Engineer: The target is the molybdopterin synthase sulfur carrier subunit from Bacillaceae: MIKVLFFAELEEIVGTREFTIDQTEMTALEVKEFLKKQFPTLPVDRAMMAVNEEYVEETDVVKANDIVAFIPPVSGG

The starting antibody Fv, numbered sequentially along each chain, is: VH: QVQLVQSGAEVKKPGASVKVSCKASGYTFTDHSLHWVRQAPGQGLEWMGRIYVRSGTAKYAPRLQDRVTMTRDTSTSTVYMELSSLRSEDTAVYYCARLTVGLYTDEPAEDYWGQGTTVTVSS VL: DVVMTQSPLSLPVTLGQPASISCKSSQSLLNIFGYNMLNWFQQRPGQSPRRLIYKGSNRASGVPDRFSGSGSGTDFTLKISRVEAEDVGVYYCMQDLGMPFTFGQGTRLEIK

This is the structural model for those sequences.
């Protein structure tokens, strides 16, 4: 399945570092929208997304056994 | 063993386009992004962009984004970089590379580079 | 874009002596996980680049321990404890905190 990692303030809001999506394939955007439904107060729109520690765009494909990470933006850029 | 093998040298006139290929082997092609980096004669390295091979989407350096296109063909495990509206300052060696970032773990970074493709733009 | 500035740009060194190369970034390269997203690459004459250092101070696989990286935030240093003939080439720092990835101008190391 697809594993999701939350870091920093996102982890605090969700209450856990890890979450599992029971899907075999999604776009990164679809993962984001799924999480917004599961956690309505989660501010993922500003977060950077990574798949298996590599930056991705919203149209990029996520498959089973991938690890999706939501990383709050680095301030001051 | 991971190999990135690039197409041969090109000579082009200003205003033309060039398309450089990079054939990957020794790993699952769709599991990794590929980057393009160029180096003008006697100059330093310039990152041009990255293609996310699984989906074929790319991110380009802002300075080049109007002229560069990166694509892939999963059936041949090949990535392409096309640069249009060529100028003399585009004369360079063009490298493809597989570069590990490792955003949130302390895993060893790996990199693999193609042999480089010389593109000469002259009238 | 993050600007990376190296010094010196030319570094003649006597064999067996130490060498030191500075890299400064226009903004902090420290990510929220505490990693400095700074890499050092070596390009020997006629060859493709290869990574020496990642995350500021970690040696890549197969890199001799005479190479070391240090620094944090915006100021980074690559050191070679004793220069060998095979170390001739150009050294680049690169940030991978975010795209676009950006390189320093390069430091040419030569044996005098």
């Amino acid at each position: 399945m697809i594993k999701v990692l939350f870091f920093a303030e996102l982890e605090e809001i969700v209450g856990t570092r890890e979450f599992t999506i029971d899907q075999t394939e999604m776009t990164a955007l679809e993962v984001k929208e799924f999480l917004k439904k599961q956690f309505p107060t989660l501010p993922v729109d500003r977060a950077m997304m990574a798949v298996n520690e590599e930056y991705v765009e919203e149209t990029d494909v996520v498959k089973a056994n991938d690890i999706v990470a939501f990383i709050p933006p680095v301030s001051g850029g | 063993q991971v190999q990135l093998v690039q197409s041969g040298a090109e000579v082009k006139k200003p205003g033309a386009s060039v398309k450089v290929s990079c054939k990957a082997s020794g790993y699952t092609f769709t599991d990794h992004s590929l980057h393009w980096v160029r180096q003008a004669p006697g100059q330093g390295l310039e990152w041009m962009g990255r293609i996310y091979v699984r989906s074929g989407t790319a991110k380009y350096a802002p300075r080049l984004q109007d002229r560069v296109t990166m694509t892939r063909d999963t059936s041949t495990s090949t990535v392409y970089m096309e640069l249009s509206s060529l100028r003399s300052e585009d004369t360079a060696v063009y490298y493809c590379a597989r570069l590990t970032v490792g955003l949130y773990t302390d895993e060893p970074a790996e990199d693999y580079w193609g042999q480089g493709t010389t593109v000469t733009v002259s009238s | 874009d993050v600007v990376m500035t190296q010094s010196p740009l030319s570094l003649p060194v006597t064999l067996g002596q130490p060498a030191s190369i500075s890299c400064k970034s226009s903004q902090s390269l420290l990510n929220i996980f505490g990693y400095n997203m700074l890499n050092w690459f070596q390009q020997r004459p006629g060859q493709s680049p290869r990574r020496l250092i990642y995350k500021g101070s970690n040696r890549a696989s197969g890199v001799p321990d005479r190479f070391s990286g240090s620094g944090s935030g915006t100021d980074f240093t690559l050191k070679i404890s004793r220069v060998e003939a095979e170390d001739v080439g150009v050294y680049y720092c690169m940030q991978d905190l975010g795209m676009p990835f950006t390189f320093g101008q390069g430091t040419r190391l030569e044996i005098k």

Analyst: All structures and binding outcomes here are computed predictions, not measurements.

Engineer: Imagine a first step with VL D96->T and VL P100->Q. How does affinity compare?

Analyst: Predicted affinity is higher, so this becomes the parent sequence. Both sit in CDR-L3, where D96 only grazes target Y55, and neither new residue makes lasting contact. VH T57 gains contacts with target E57 and T59, suggesting an indirect benefit that cannot be assigned to either mutation.

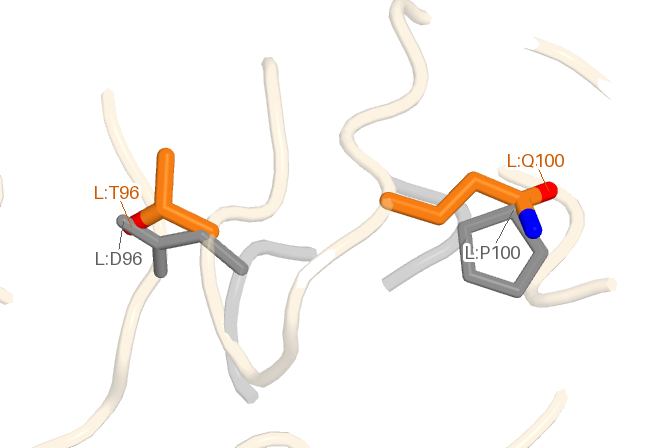
VL D96->T and P100->Q, with old side chains gray, new ones orange, and no target residue (blue elsewhere) near enough to draw. The close-ups each come from a single predicted structure, whose polar contacts are dashed; the text counts only contacts that most of the models share.

Engineer: How do VH L103->F and VL M99->V affect recognition?

Analyst: Predicted recognition suffers greatly. In CDR-H3, phenylalanine reaches target A50 and I71 but loses a backbone-to-backbone hydrogen bond with E53. VL methionine lies along target Y55, V56 and E57, whereas the shorter valine reaches only Y55. Either loss could matter.

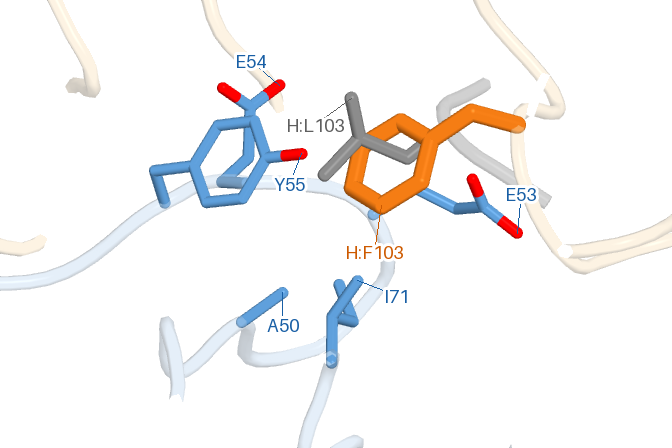
VH L103->F with target A50, E53, Y55 and I71.

Engineer: Do VH R54->I and VL L97->V impair binding?

Analyst: Yes, modelled binding is severely impaired. In CDR-H2, isoleucine still rests against target V61 and K63, but loses arginine's salt bridge to D66 and hydrogen bond to the V61 backbone. VL 97 only brushes target Y55 either way, making the arginine the likelier loss.

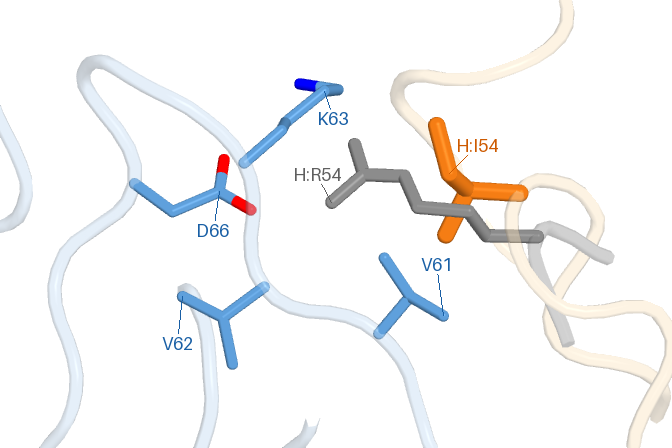
VH R54->I with target V61, K63 and D66.

Engineer: Up, down or flat: binding after VH R50->N and VL L97->F?

Analyst: Sharply down, by prediction. VH R50 forms a salt bridge with target E54 and bonds to the Y55 backbone, which short, neutral asparagine probably cannot reproduce. The variant cannot be placed reliably, so its contacts are unknown.

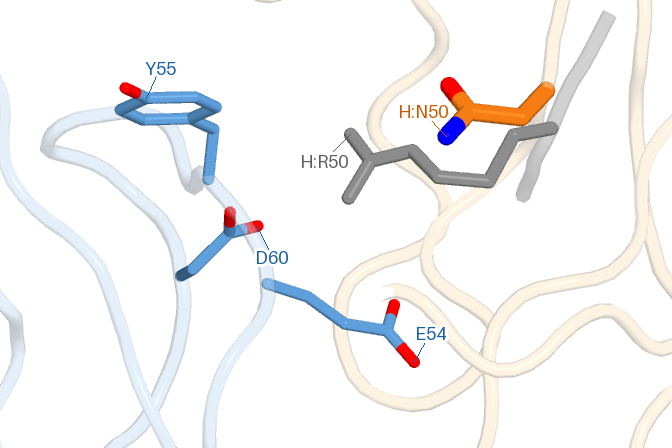
VH R50->N with target E54, Y55 and D60.

Engineer: Rank VH S55->T with VL I32->V against the parent sequence.

Analyst: The parent is predicted to bind far more strongly. Threonine keeps serine's hydrogen bond to target D60, but neighbouring VH Y52 and T57 each lose one. In CDR-L1, valine merely skims target I71, P72 and V74, which isoleucine presses against.

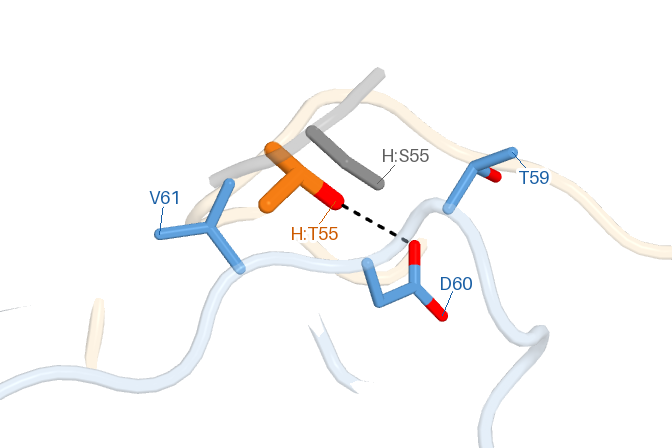
VH S55->T with target T59, D60 and V61.

Engineer: Does VL I32->V alone make a stronger binder?

Analyst: No, it is predicted to be weaker. Removing one methyl group again loosens contact with that hydrophobic patch. The drop is smaller than in the previous step, suggesting that VH S55->T adds its own cost.

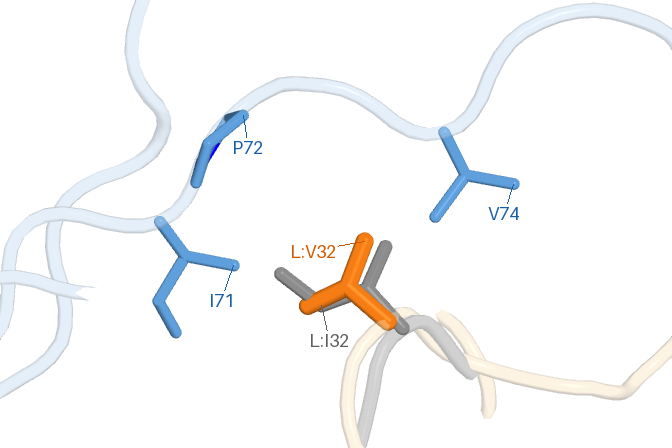
VL I32->V with target I71, P72 and V74.

Engineer: Suppose we take VH R54->Y and VL F33->W. How does affinity compare?

Analyst: Computed affinity is lower. Tyrosine finds a hydrogen bond to target E25 but gives up the D66 salt bridge and V61 backbone bond. Tryptophan covers target F7 and I71 as phenylalanine does, so suspicion again falls on losing arginine.

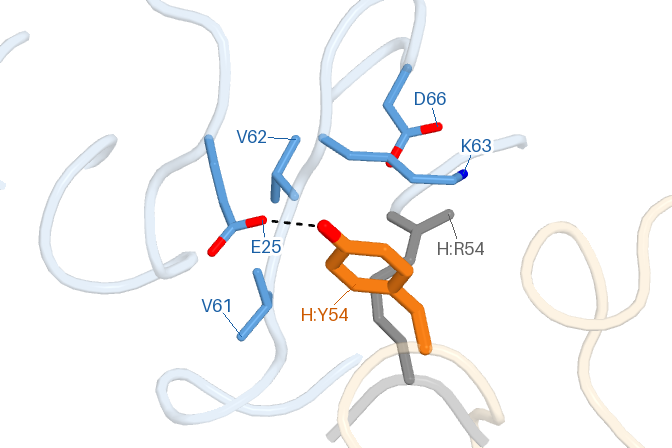
VH R54->Y with target E25, V61, K63 and D66.

Engineer: What does VH Y52->R do to recognition?

Analyst: Predicted recognition improves, and the mutation joins the parent sequence. This CDR-H2 arginine keeps tyrosine's contact with target D60 and bond to the V61 backbone, while adding a D60 salt bridge and contact with V51. VH K59 also pairs with target E57. Positive charge appears to suit this acidic stretch.

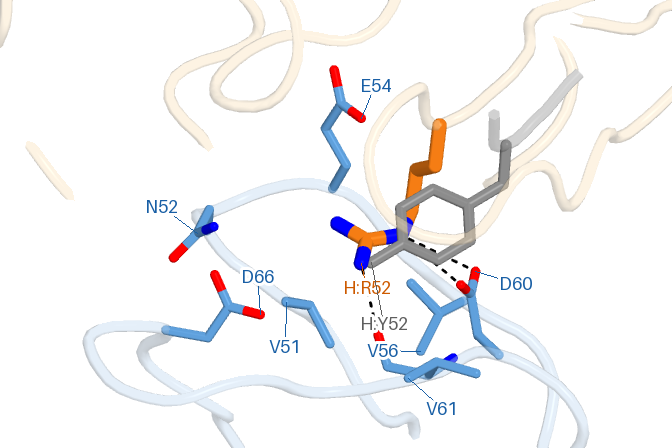
VH Y52->R with target V51, E54, D60 and V61.

Engineer: Is binding impaired by VH R52->W and VH Y104->W?

Analyst: Yes, predicted binding is impaired. VH W52 stays against target D60 but cannot form the salt bridge. In CDR-H3, W104 leaves target L5 and F7 for A50, N52 and I67. Both the lost charge and the shifted ring may contribute.

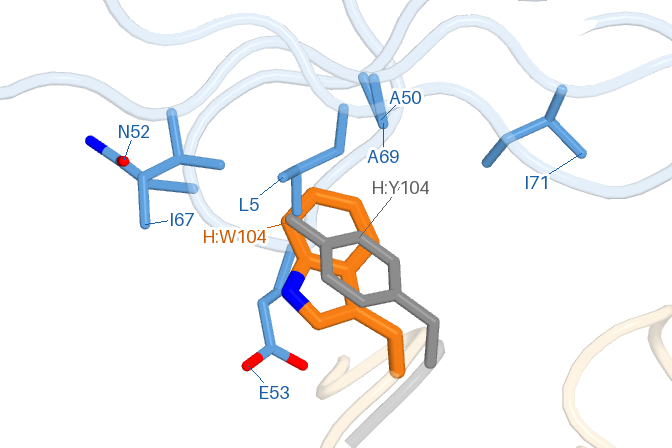
VH Y104->W with target L5, A50, N52, I67 and A69.

Engineer: Is binding up, down or flat after VH L103->F alone?

Analyst: Predicted binding is down. Phenylalanine retains leucine's contacts with target E53, Y55 and I71 and adds A50 and E54, so the contacts don't explain the loss. A rigid ring may simply fit less comfortably.

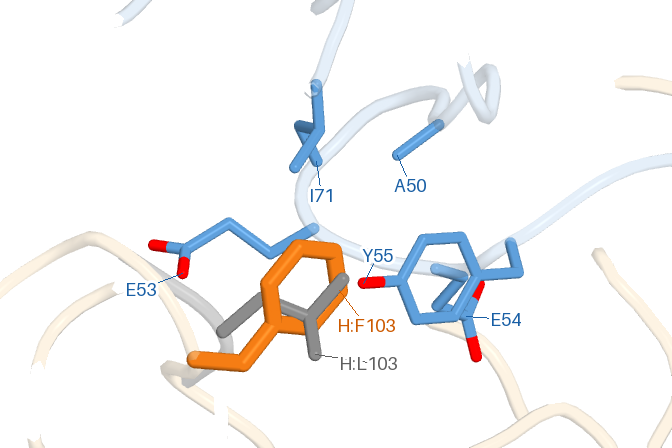
VH L103->F with target A50, E53, E54, Y55 and I71.

Engineer: Which binds more strongly, the parent sequence or VH R52->S with VH Y104->D?

Analyst: The parent, by a wide predicted margin. The variant has no dependable placement, so only chemistry guides us. Serine removes the charge facing target D60, while aspartate puts an acid where tyrosine meets target L5, F7, A69 and the acidic E53.

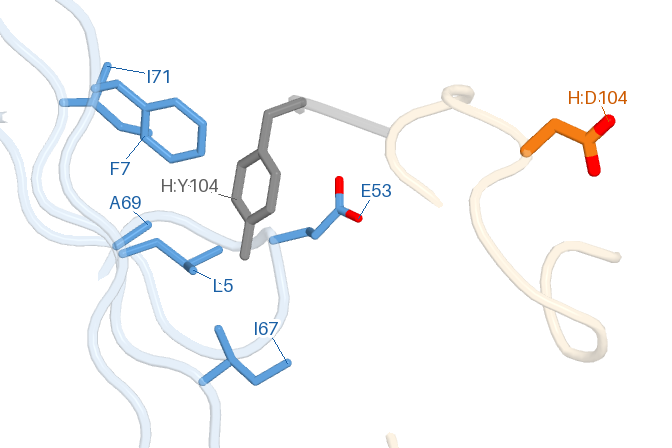
VH Y104->D, overlaid on the parent's pose, with target L5, F7, E53 and A69.

Engineer: Is the variant with VH G102->A and VH L103->W stronger?

Analyst: No, it is expected to be much weaker. Alanine, like glycine, hardly reaches target E53, and tryptophan keeps leucine's partners while adding target A50. Several CDR-H2 contacts rearrange, so extra bulk in CDR-H3 may disturb the wider fit.

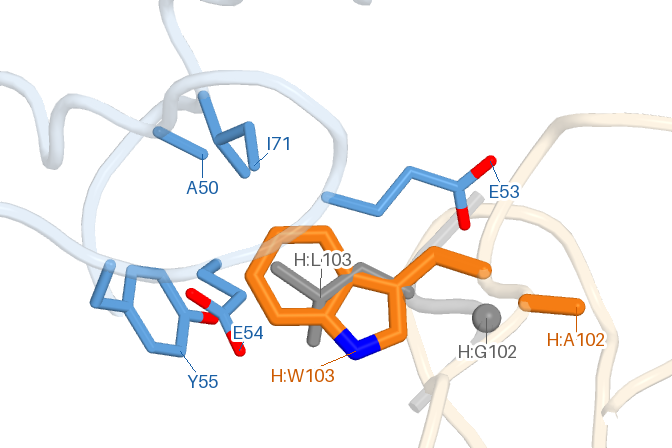
VH G102->A and L103->W with target A50, E53, Y55 and I71.

Engineer: Picture VH S33->Y with VH L103->K. Where does affinity land?

Analyst: Far lower, by prediction. In CDR-H1, tyrosine trades serine's hydrogen bond to target E54 for one to the V51 backbone. Lysine loses leucine's contact with target I71, and its charge may be unwelcome in this partly hydrophobic spot despite the nearby acids.

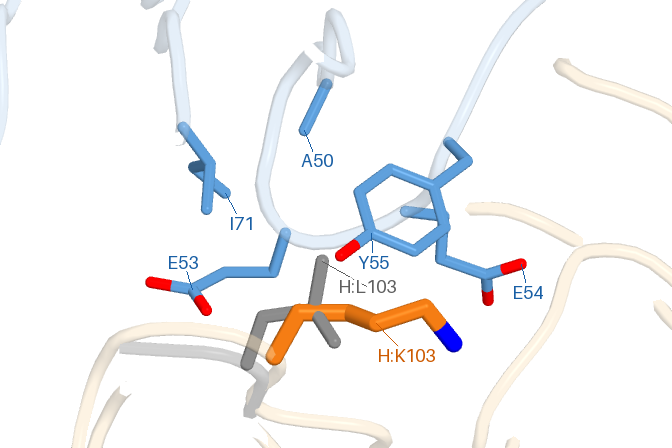
VH L103->K with target E53, E54, Y55 and I71.

Engineer: How does recognition respond to VH R52->F and VH Y104->F?

Analyst: Modelled recognition suffers badly. VH F104 keeps tyrosine's contacts, whereas VH F52 touches target V56 and D60 without the salt bridge or V61 backbone bond. That implicates the lost arginine, though the missing hydroxyl is not tested separately.

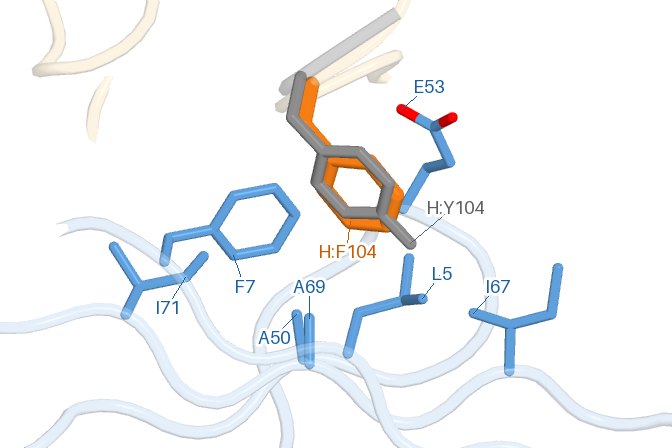
VH Y104->F with target L5, F7, E53 and A69.

Engineer: Do VH V101->N and VL I32->V impair binding?

Analyst: No, predicted binding is about the same, and the parent sequence stays. VH 101 remains at the fringe of target E53. VL valine keeps target V74 but loses I71 and P72. Since it costs something alone earlier, the asparagine or the newer parent may compensate.

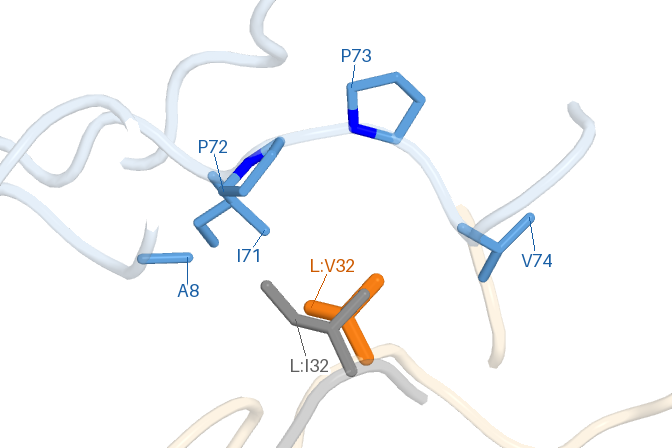
VL I32->V with target I71, P72 and V74.

Engineer: Up, down or flat after VH E107->R and VL F101->A?

Analyst: Predicted binding is up, and both mutations enter the parent sequence. Neither position, in CDR-H3 and CDR-L3 respectively, holds a steady contact before or after. Elsewhere, VH T100 gains a hydrogen bond to target E54 and VH R54 one to target K63, while VH R50 loses its bond to target Y55. Loop adjustment or a better charge match with the acidic surface could be responsible.

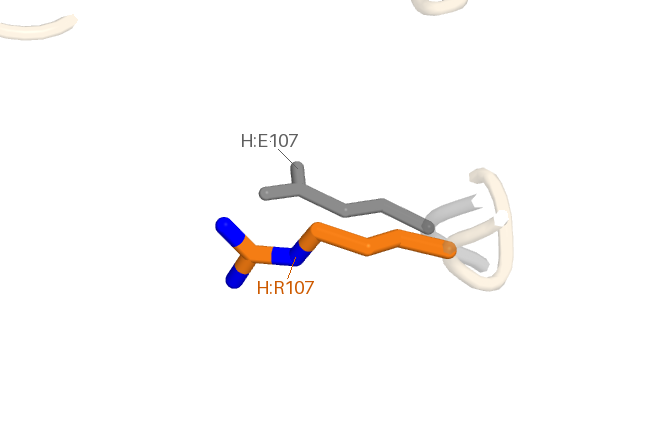
VH E107->R, with no target residue near enough to draw.

Engineer: How does VH R52->L rank against the parent sequence?

Analyst: The parent is predicted to be far stronger. Leucine touches only target E54, abandoning V51, V56 and the D60 salt bridge. This single mutation supports the inference that arginine's reach and charge matter here.

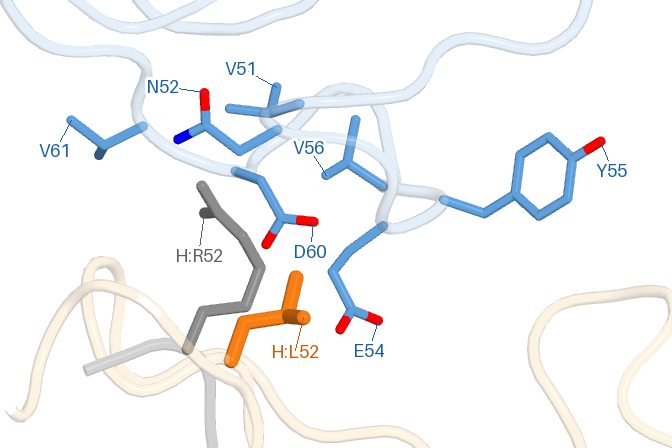
VH R52->L with target V51, E54, V56 and D60.

Engineer: Is VH T57->Y a stronger binder?

Analyst: No, it is predicted to be equivalent, and is not kept. Tyrosine replaces threonine's hydrogen bond to target D60 with packing across T59 and D60, and VH R50 regains its bond to target Y55. These changes may offset each other.

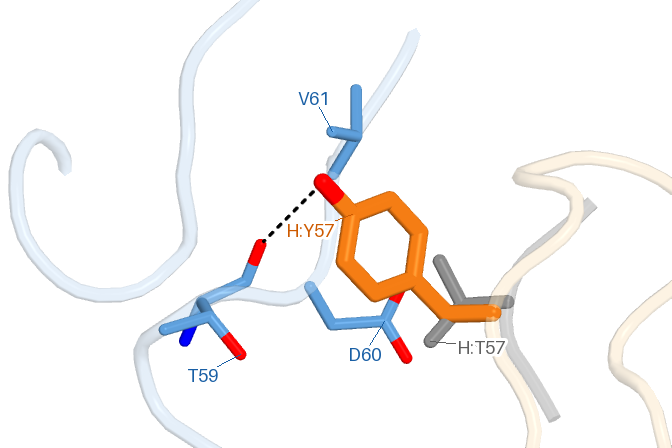
VH T57->Y with target T59, D60 and V61.

Engineer: Which design is best overall?

Analyst: The one carrying VH Y52->R and E107->R with VL D96->T, P100->Q and F101->A. It has a confidently modelled interface and is predicted to bind far better than the start: VH: QVQLVQSGAEVKKPGASVKVSCKASGYTFTDHSLHWVRQAPGQGLEWMGRIRVRSGTAKYAPRLQDRVTMTRDTSTSTVYMELSSLRSEDTAVYYCARLTVGLYTDRPAEDYWGQGTTVTVSS VL: DVVMTQSPLSLPVTLGQPASISCKSSQSLLNIFGYNMLNWFQQRPGQSPRRLIYKGSNRASGVPDRFSGSGSGTDFTLKISRVEAEDVGVYYCMQTLGMQATFGQGTRLEIK

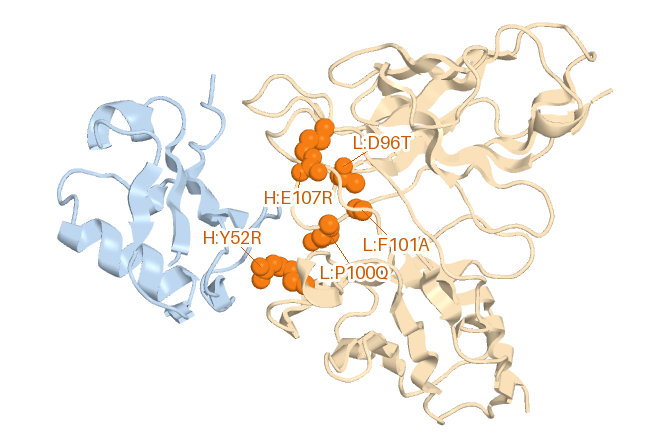
The final complex, with the target pale blue, the binder pale orange and mutated side chains as orange spheres.

Engineer: What does this target want from a binder?

Analyst: The predictions favor positive and hydrogen-bonding side chains against its acidic loops. VH R52, R54 and K59 pair with target D60, D66 and E57 respectively. Small hydroxyl residues fill in: VH S33 and T100 at target E54, VH S55 and T57 at target D60, and VH T105 at target E53, which the CDR-H3 backbone also grips.

On the hydrophobic surface, they favor leucine at VH 103 and methionine at VL 99 against target Y55, and aromatic rings at VH 104 and VL 33 against target F7. Isoleucine is the safer choice at VL 32, although valine is tolerated in one combination, and VH 57 accepts tyrosine.

They argue against uncharged residues at VH 52 and large aromatics at VH 103. With less certainty, because those mutations come in pairs, they also discourage replacing VH R50, R54 or Y104, enlarging VH S33 or S55, and putting lysine at VH 103.